# Edits to a minibinder against a Chloroflexota nucleotidyltransferase domain protein

The target is a polymerase beta nucleotidyltransferase domain-containing protein from Chloroflexota.

Target sequence: MMRPRFFLPMAERERLLDRLRAQVEREAEVEFATVFGSFLDPELPFADIDVGLGLALGADPERYEIDRAADWSVALGYPVDVVVFTRAPLGLQVQILNGRPLLIRDVERFVELLERTGWEWMHWEPYVRQFLRELLP

Starting binder sequence: MTKEEAKSRVVYTFYAGRYVLTITFYIGEPSEESERAYLDLLILLVKLQLAFMDSGGKISPEDAIAEAIALAREFARRNGLPVELVVREFRR

Predicted complex (target, then binder):
């Protein structure tokens, strides 16, 4: 069965983000949280609300990717999909860090991570792009 | 420096109500000074994003976008970089 697609206007999406932020703020182990994906564009439908999390050292990723994802889905009334930053591949890490902030406890640390991760991606992307350019006329 | 002379680009997205601002800077040769300046800009933009969210509606989306644009333009001017600013406005 395909997951349903939802169409919500910008104002309702903003309200959901405020509610999600309130839920995430309760988690002391969450150092940063962003939303990414189609939810951010109100002209697009979405199947779920994609949340990327940076966790404190020693936190259990499955607590968030499974348990909190379920809890937040119930609280919001829409599916919430949680990705923990350290478990994501580099391309998805870039999406998480460039997402819409919900919560950032240490802005300087977040920005340093954003720049470093983006720098790593930019170094890989040109090589991939150049390689494809040579194979495809 | 022009966009055609740039070796890379960096993109930042700023969200305010029904507006989404995409800021693109075109970068030539990186340096320790330019990287630190960009970090300082990112800190300001992220703090502005959070302040807008925390304002509870006291900061209008238009004002938040205008301030983000001003920060990006000042950075571009001080560093002699081309910048592109694209604002998408969504209807309800």
């Amino acid at each position: 069965m395909m997951r349903p697609r939802f169409f919500l206007p910008m104002a309702e999406r903003e309200r959901l983000l405020d509610r999600l932020r309130a839920q995430v703020e309760r988690e002391a182990e969450v150092e940063f949280a962003t939303v990414f994906g189609s939810f951010l564009d109100p002209e697009l439908p979405f199947a779920d609300i994609d949340v990327g999390l940076g966790l404190a050292l020693g936190a259990d990723p499955e607590r968030y990717e499974i348990d909190r994802a379920a809890d937040w889905s119930v609280a919001l009334g829409y599916p919430v999909d949680v990705v923990v930053f350290t478990r994501a591949p580099l391309g998805l890490q870039v999406q998480i860090l460039n997402g819409r902030p919900l919560l950032i406890r240490d802005v300087e640390r977040f920005v340093e991570l954003l720049e470093r991760t983006g720098w790593e991606w930019m170094h890989w992307e040109p090589y991939v792009r150049q390689f494809l350019r040579e194979l495809l006329p | 420096m022009t966009k055609e002379e740039a070796k890379s680009r960096v993109v930042y997205t700023f969200y305010a109500g029904r507006y989404v601002l995409t800021i693109t800077f075109y970068i030539g040769e990186p340096s320790e000074e330019s990287e630190r300046a960009y970090l300082d800009l990112l800190i300001l933009l992220v703090k502005l994003q959070l302040a807008f969210m925390d304002s509870g509606g006291k900061i209008s989306p238009e004002d938040a976008i205008a301030e983000a644009i001003a920060l990006a333009r000042e950075f571009a001017r001080r560093n002699g970089l081309p910048v592109e600013l694209v604002v998408r406005e969504f209807r309800r």

All structures and binding changes here are computed predictions, not measurements.

## L42Y, Q49W and D54Y

What happens when L42Y, Q49W and D54Y put three aromatic residues on the binder's first helix?

Computed binding goes down sharply, and the starting design remains the baseline. Originally, binder Leu42 rests against target Val111, binder Gln49 meets target Pro101, and binder Asp54 forms a salt bridge with target Arg21. The candidate cannot be placed reliably on the target, so its contacts are unknown. Crowding and the loss of the negative charge are plausible causes, but no single edit can be blamed.

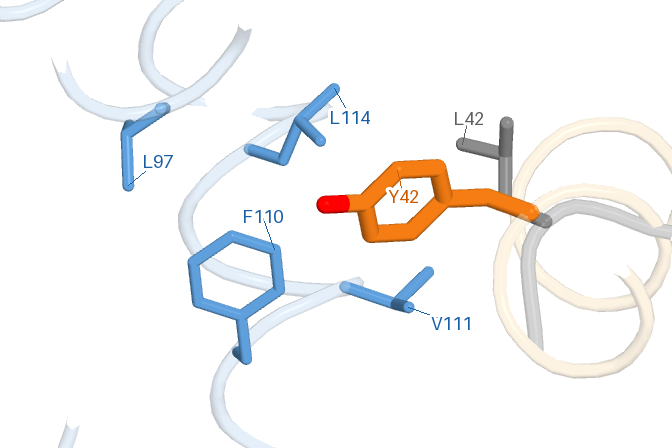
L42Y is laid onto the earlier design's pose near target Leu97, Phe110, Val111 and Leu114, with the old side chain gray, the new one orange and target residues blue. Dashes in these pictures mark polar contacts in a single prediction; the text follows the consensus of the predictions, so the two can differ.

## L39R

How does the first helix respond to L39R, which trades a hydrophobic side chain for a positive one?

Computed binding goes up, and L39R joins the baseline. Binder Leu39 lies against target Val111 and Glu115. Arginine keeps the valine contact and forms a salt bridge with the glutamate, so its hydrocarbon stem and charged tip probably suit this mixed surface better. Binder Ser8 and Ile27 also gain contacts with target Met122 and Trp119, respectively.

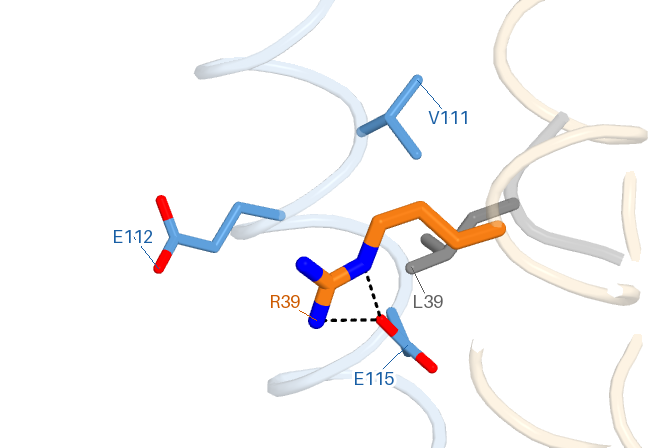
L39R is shown with target Val111, Glu112 and Glu115.

## S34L

Does S34L, a change from small and polar to hydrophobic in the same helix, make a difference?

It raises computed binding and is carried forward. Binder Ser34 has no consistent partner, and leucine only grazes target Trp119, which hardly explains the gain. The effect may be indirect: binder Tyr15 now meets target Pro101, and binder Gly17 makes a backbone hydrogen bond to target Arg100, although binder Thr13 loses a hydrogen bond to target Asn98.

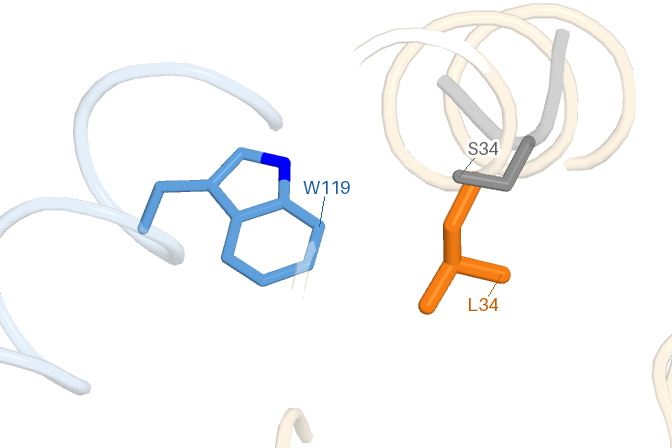
S34L appears beside target Trp119.

## V10L

What comes of lengthening a side chain on the binder's first strand with V10L?

Computed binding stays about level, so the baseline keeps valine. Binder Val10 only brushes target Met122, whereas leucine settles against target Gly118, Trp119 and Met122. Touching more of the target does not necessarily improve the prediction.

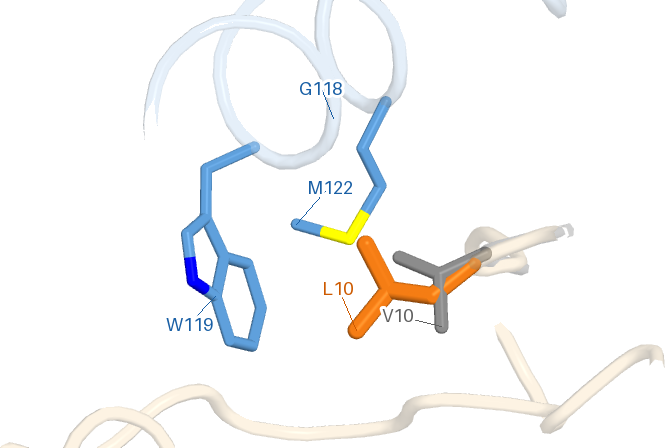
V10L is drawn with target Gly118, Trp119 and Met122.

## T13V, G17I and K47R

How does a candidate fare with T13V in the first strand, G17I in a loop and K47R in the first helix?

Computed binding falls steeply, and none of the edits is kept. The binder shifts on the target, and the backbone hydrogen bonds from binder Thr13 to target Asn98 and from binder Gly17 to target Arg100 disappear. Binder Arg47 touches target Val107, as the lysine does. Glycine allows backbone shapes that isoleucine disfavors, so G17I may distort the loop, but this candidate does not isolate it.

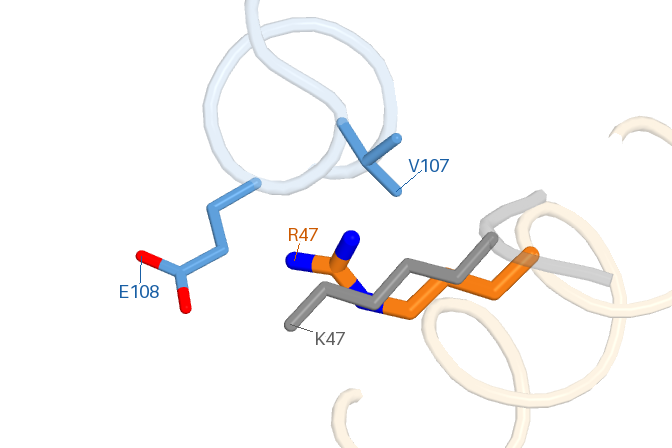
K47R is shown near target Val107 and Glu108.

## T13R

What does T13R, which puts a long, charged side chain on the first strand, do by itself?

There is little change in computed binding, and the baseline stands. Binder Thr13 and Arg13 both make a backbone hydrogen bond to target Asn98. A bond made through the backbone can survive a change of side chain, which may explain the tolerance.

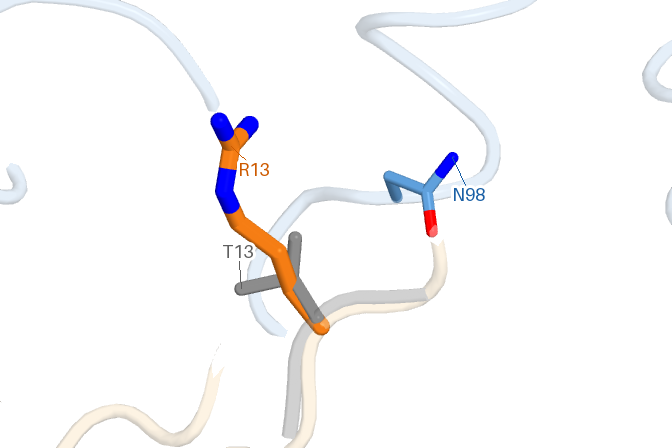
T13R appears with target Asn98.

## Y15Q

What follows when Y15Q replaces an aromatic ring on the first strand with an amide?

Computed binding goes down by a large margin, so tyrosine stays. Binder Tyr15 nestles among target Leu40, Gly99, Arg100 and Pro101 and hydrogen bonds to the backbone of target Asn98. Glutamine instead offers a hydrogen bond to the backbone of target Leu40, and binder Tyr12, Gly17 and Met53 lose contacts too. The broad ring seems to anchor this part of the interface.

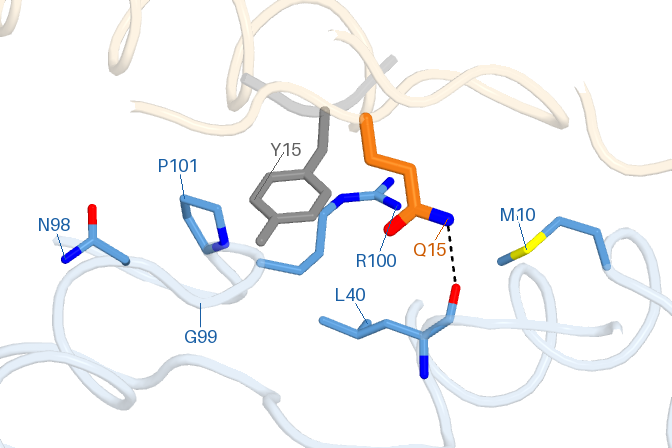
Y15Q is shown among target Met10, Leu40, Asn98, Gly99, Arg100 and Pro101.

## I43W, K47M and R92H

Where do I43W and K47M in the first helix, together with R92H at the binder's end, leave the design?

They leave computed binding much the same and are not retained. Binder Trp43 keeps isoleucine's contact with target Val111 and adds a hydrogen bond to target Glu108. Binder Met47 takes over lysine's contact with target Val107, while binder position 92 stays marginal. Losses elsewhere, including the bond from binder Gly17 to target Arg100, may offset any gain.

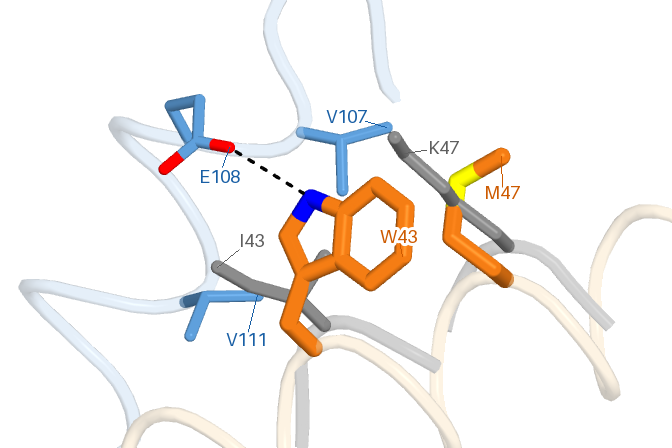
I43W and K47M are drawn with target Val107, Glu108 and Val111.

## Y15W

How does a larger ring, introduced by Y15W, compare with tyrosine on the first strand?

Computed binding holds steady, and the baseline keeps Tyr15. Binder Trp15 still lies against target Leu40, Gly99 and Arg100, and it hydrogen bonds to the target backbone at Gly99 as well as Asn98. Set beside the glutamine result, this suggests that the site needs a broad aromatic side chain and accepts either ring.

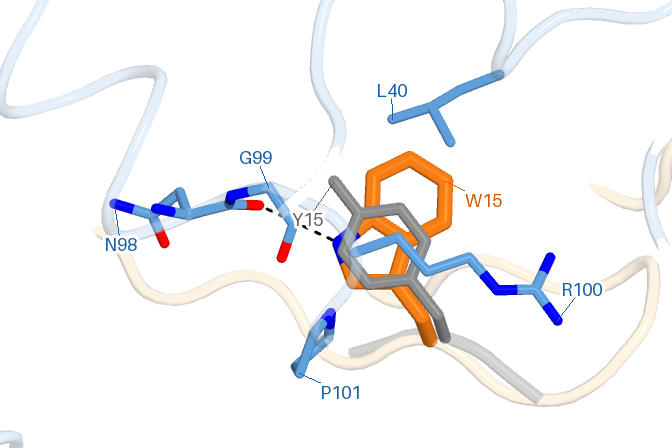
Y15W is shown with target Leu40, Asn98, Gly99, Arg100 and Pro101.

## R91Q

Does removing a positive charge from the binder's tail with R91Q matter?

Computed binding hardly moves, and the edit is set aside. Both arginine and glutamine only skim target Met10, so there is probably little to gain or lose in the exchange.

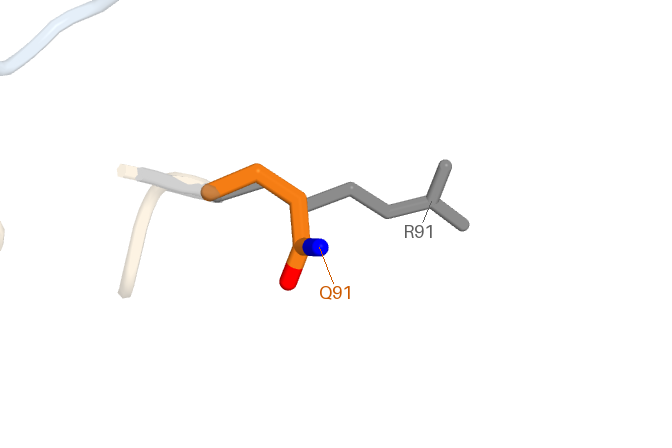
R91Q is shown with no target residue close enough to draw.

## S8Y, E35R and I43R

What is the effect of combining S8Y on the first strand with E35R and I43R on the first helix?

Computed binding goes up, and all three edits enter the baseline. Binder Tyr8 keeps serine's contact with target Met122 and also reaches target His123. Binder Glu35 sits near the like charge of target Glu115, and arginine removes that pairing while staying against target Trp119. Binder Arg43 preserves the contact with target Val111 and adds a salt bridge to target Glu108. Wider packing or a better charge match could be responsible, but the credit cannot be divided.

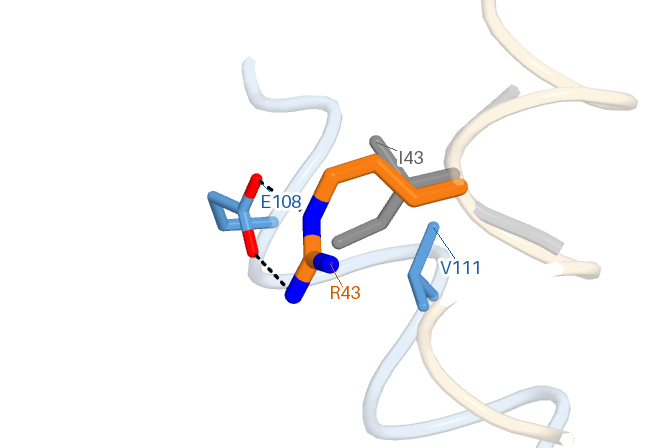
I43R appears beside target Glu108 and Val111.

## E29Q

What happens when E29Q neutralizes an acidic residue in a binder loop?

The candidate shows about the same computed binding, so Glu29 remains. The glutamate hydrogen bonds to target His123, whereas glutamine finds no lasting partner. That bond appears dispensable, although new contacts from binder Lys7 to target Pro126 and Tyr127 may compensate.

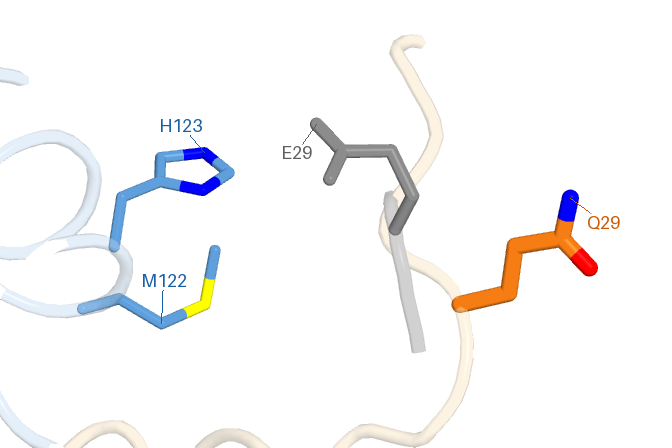
E29Q is drawn near target Met122 and His123.

## M1F

Does M1F, an aromatic residue at the very start of the binder, change anything?

Computed binding is essentially unchanged, and the baseline keeps methionine. Neither side chain stays in contact with the target, which is the likely reason.

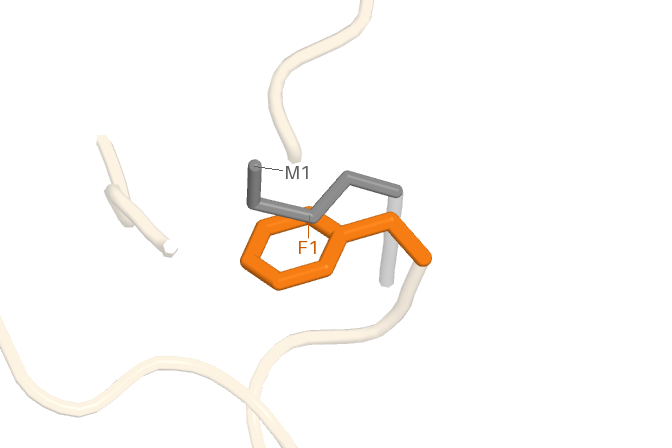
M1F is shown with no target residue near enough to include.

## P30Y

How does the binder take P30Y, which swaps a rigid loop residue for an aromatic one?

Computed binding comes out about even, and the edit is not adopted. Binder Pro30 already rests on target Trp119 and Met122. Tyrosine keeps both and adds packing and a hydrogen bond with target His123. Meanwhile, binder Glu29 loses its bond to that histidine and binder Ile27 leaves target Met122, so the candidate may simply trade contacts.

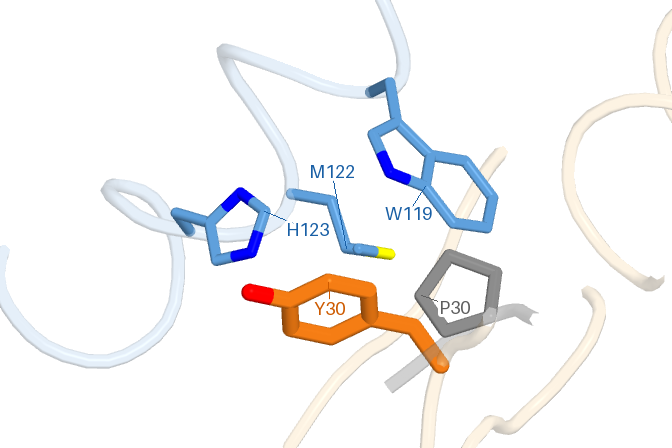
P30Y appears with target Trp119, Met122 and His123.

## R43L

What results when R43L makes this first-helix position hydrophobic again?

No clear change in computed binding follows, and Arg43 stays in the baseline. Leucine holds on to target Val111 but gives up the salt bridge with target Glu108, so that bridge seems optional. Isoleucine, tryptophan, arginine and leucine at this binder position all share the contact with target Val111.

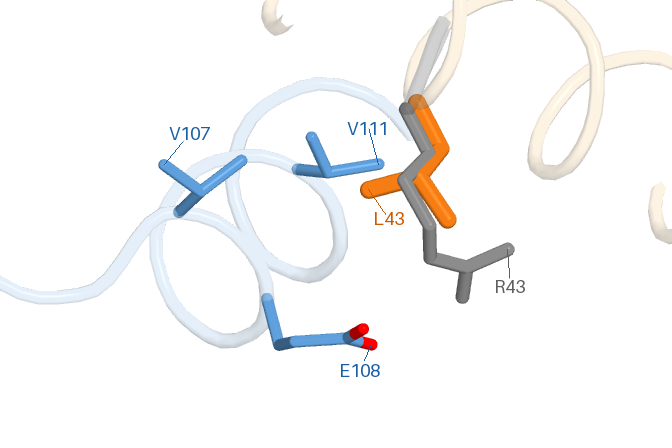
R43L is shown with target Val107, Glu108 and Val111.

## L42I

Is the first helix sensitive to L42I, which moves a side chain's branch point?

Computed binding remains similar, and leucine is retained. Binder Leu42 lies against target Leu114 and Glu115, while isoleucine meets target Val111 and Leu114. Either shape appears to cover this largely hydrophobic patch adequately.

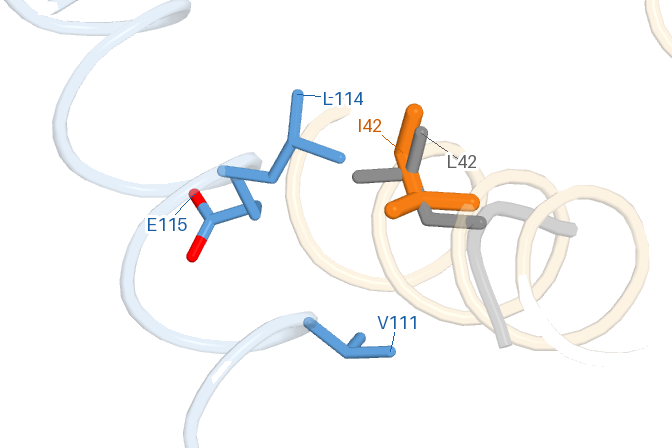
L42I is drawn with target Val111, Leu114 and Glu115.

## R9L, E29R and F90V

What do R9L in the first strand, E29R in a loop and F90V in the tail do together?

Computed binding goes down, and the baseline is unchanged. Binder Leu9 removes a like-charge pairing with target Arg129, but binder Arg29 lacks glutamate's hydrogen bond to target His123. Binder Phe90 spans target Asp41, Pro42 and Glu43, whereas the smaller valine touches target Met10 and Pro42. Since E29Q loses the same hydrogen bond without evident cost, the missing ring is a reasonable suspect, though the edits are not tested separately.

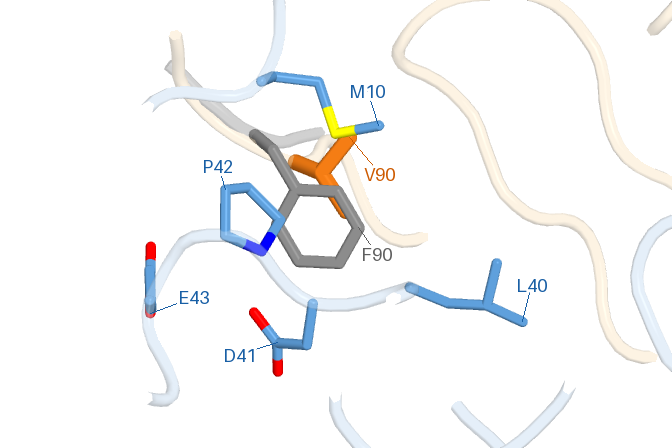
F90V is shown near target Met10, Leu40, Asp41, Pro42 and Glu43.

## The design with S8Y, S34L, E35R, L39R and I43R

The best design overall carries these five edits, and its computed binding is far above that of the start, with a confidently predicted interface.

Final binder sequence: MTKEEAKYRVVYTFYAGRYVLTITFYIGEPSEELRRAYRDLLRLLVKLQLAFMDSGGKISPEDAIAEAIALAREFARRNGLPVELVVREFRR

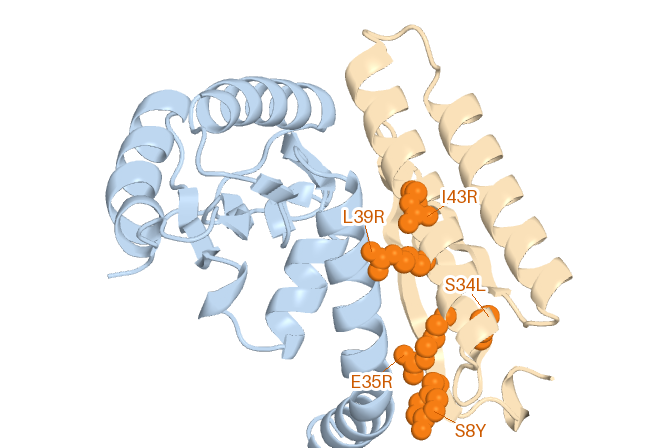
The whole final complex shows the target in pale blue and the binder in pale orange, with side chains that differ from the start as orange spheres.

## What this target wants from a binder

The predictions favor an aromatic residue at binder position 15, either tyrosine or tryptophan, against target Leu40 and the stretch from Asn98 to Arg100. Binder Thr13 and Gly17 flank it with backbone hydrogen bonds.

Along the binder's first helix, they favor hydrophobic packing bordered by complementary charges. Binder Leu42, Val46, Leu50 and Met53 cover nonpolar target residues, with isoleucine also accepted at 42. Binder Arg39, paired with target Glu115, is the best-supported charge edit, while position 43 takes arginine or leucine about equally well. Binder Leu34 helps for less obvious reasons, and Tyr8, Arg35 and Arg43 are supported as a group. The best design also keeps binder Asp54 against target Arg21, and binder Arg88 and Phe90 against the target's Asp41 to Glu43 loop.

The predictions disfavor replacing the binder's ring at 15 with glutamine. They also disfavor three combinations whose individual effects are unresolved: bulky aromatics at 42, 49 and 54; T13V with G17I and K47R; and R9L with E29R and F90V. Extra contacts from binder positions 10 and 30, and the single edits near the chain ends, bring no clear predicted benefit.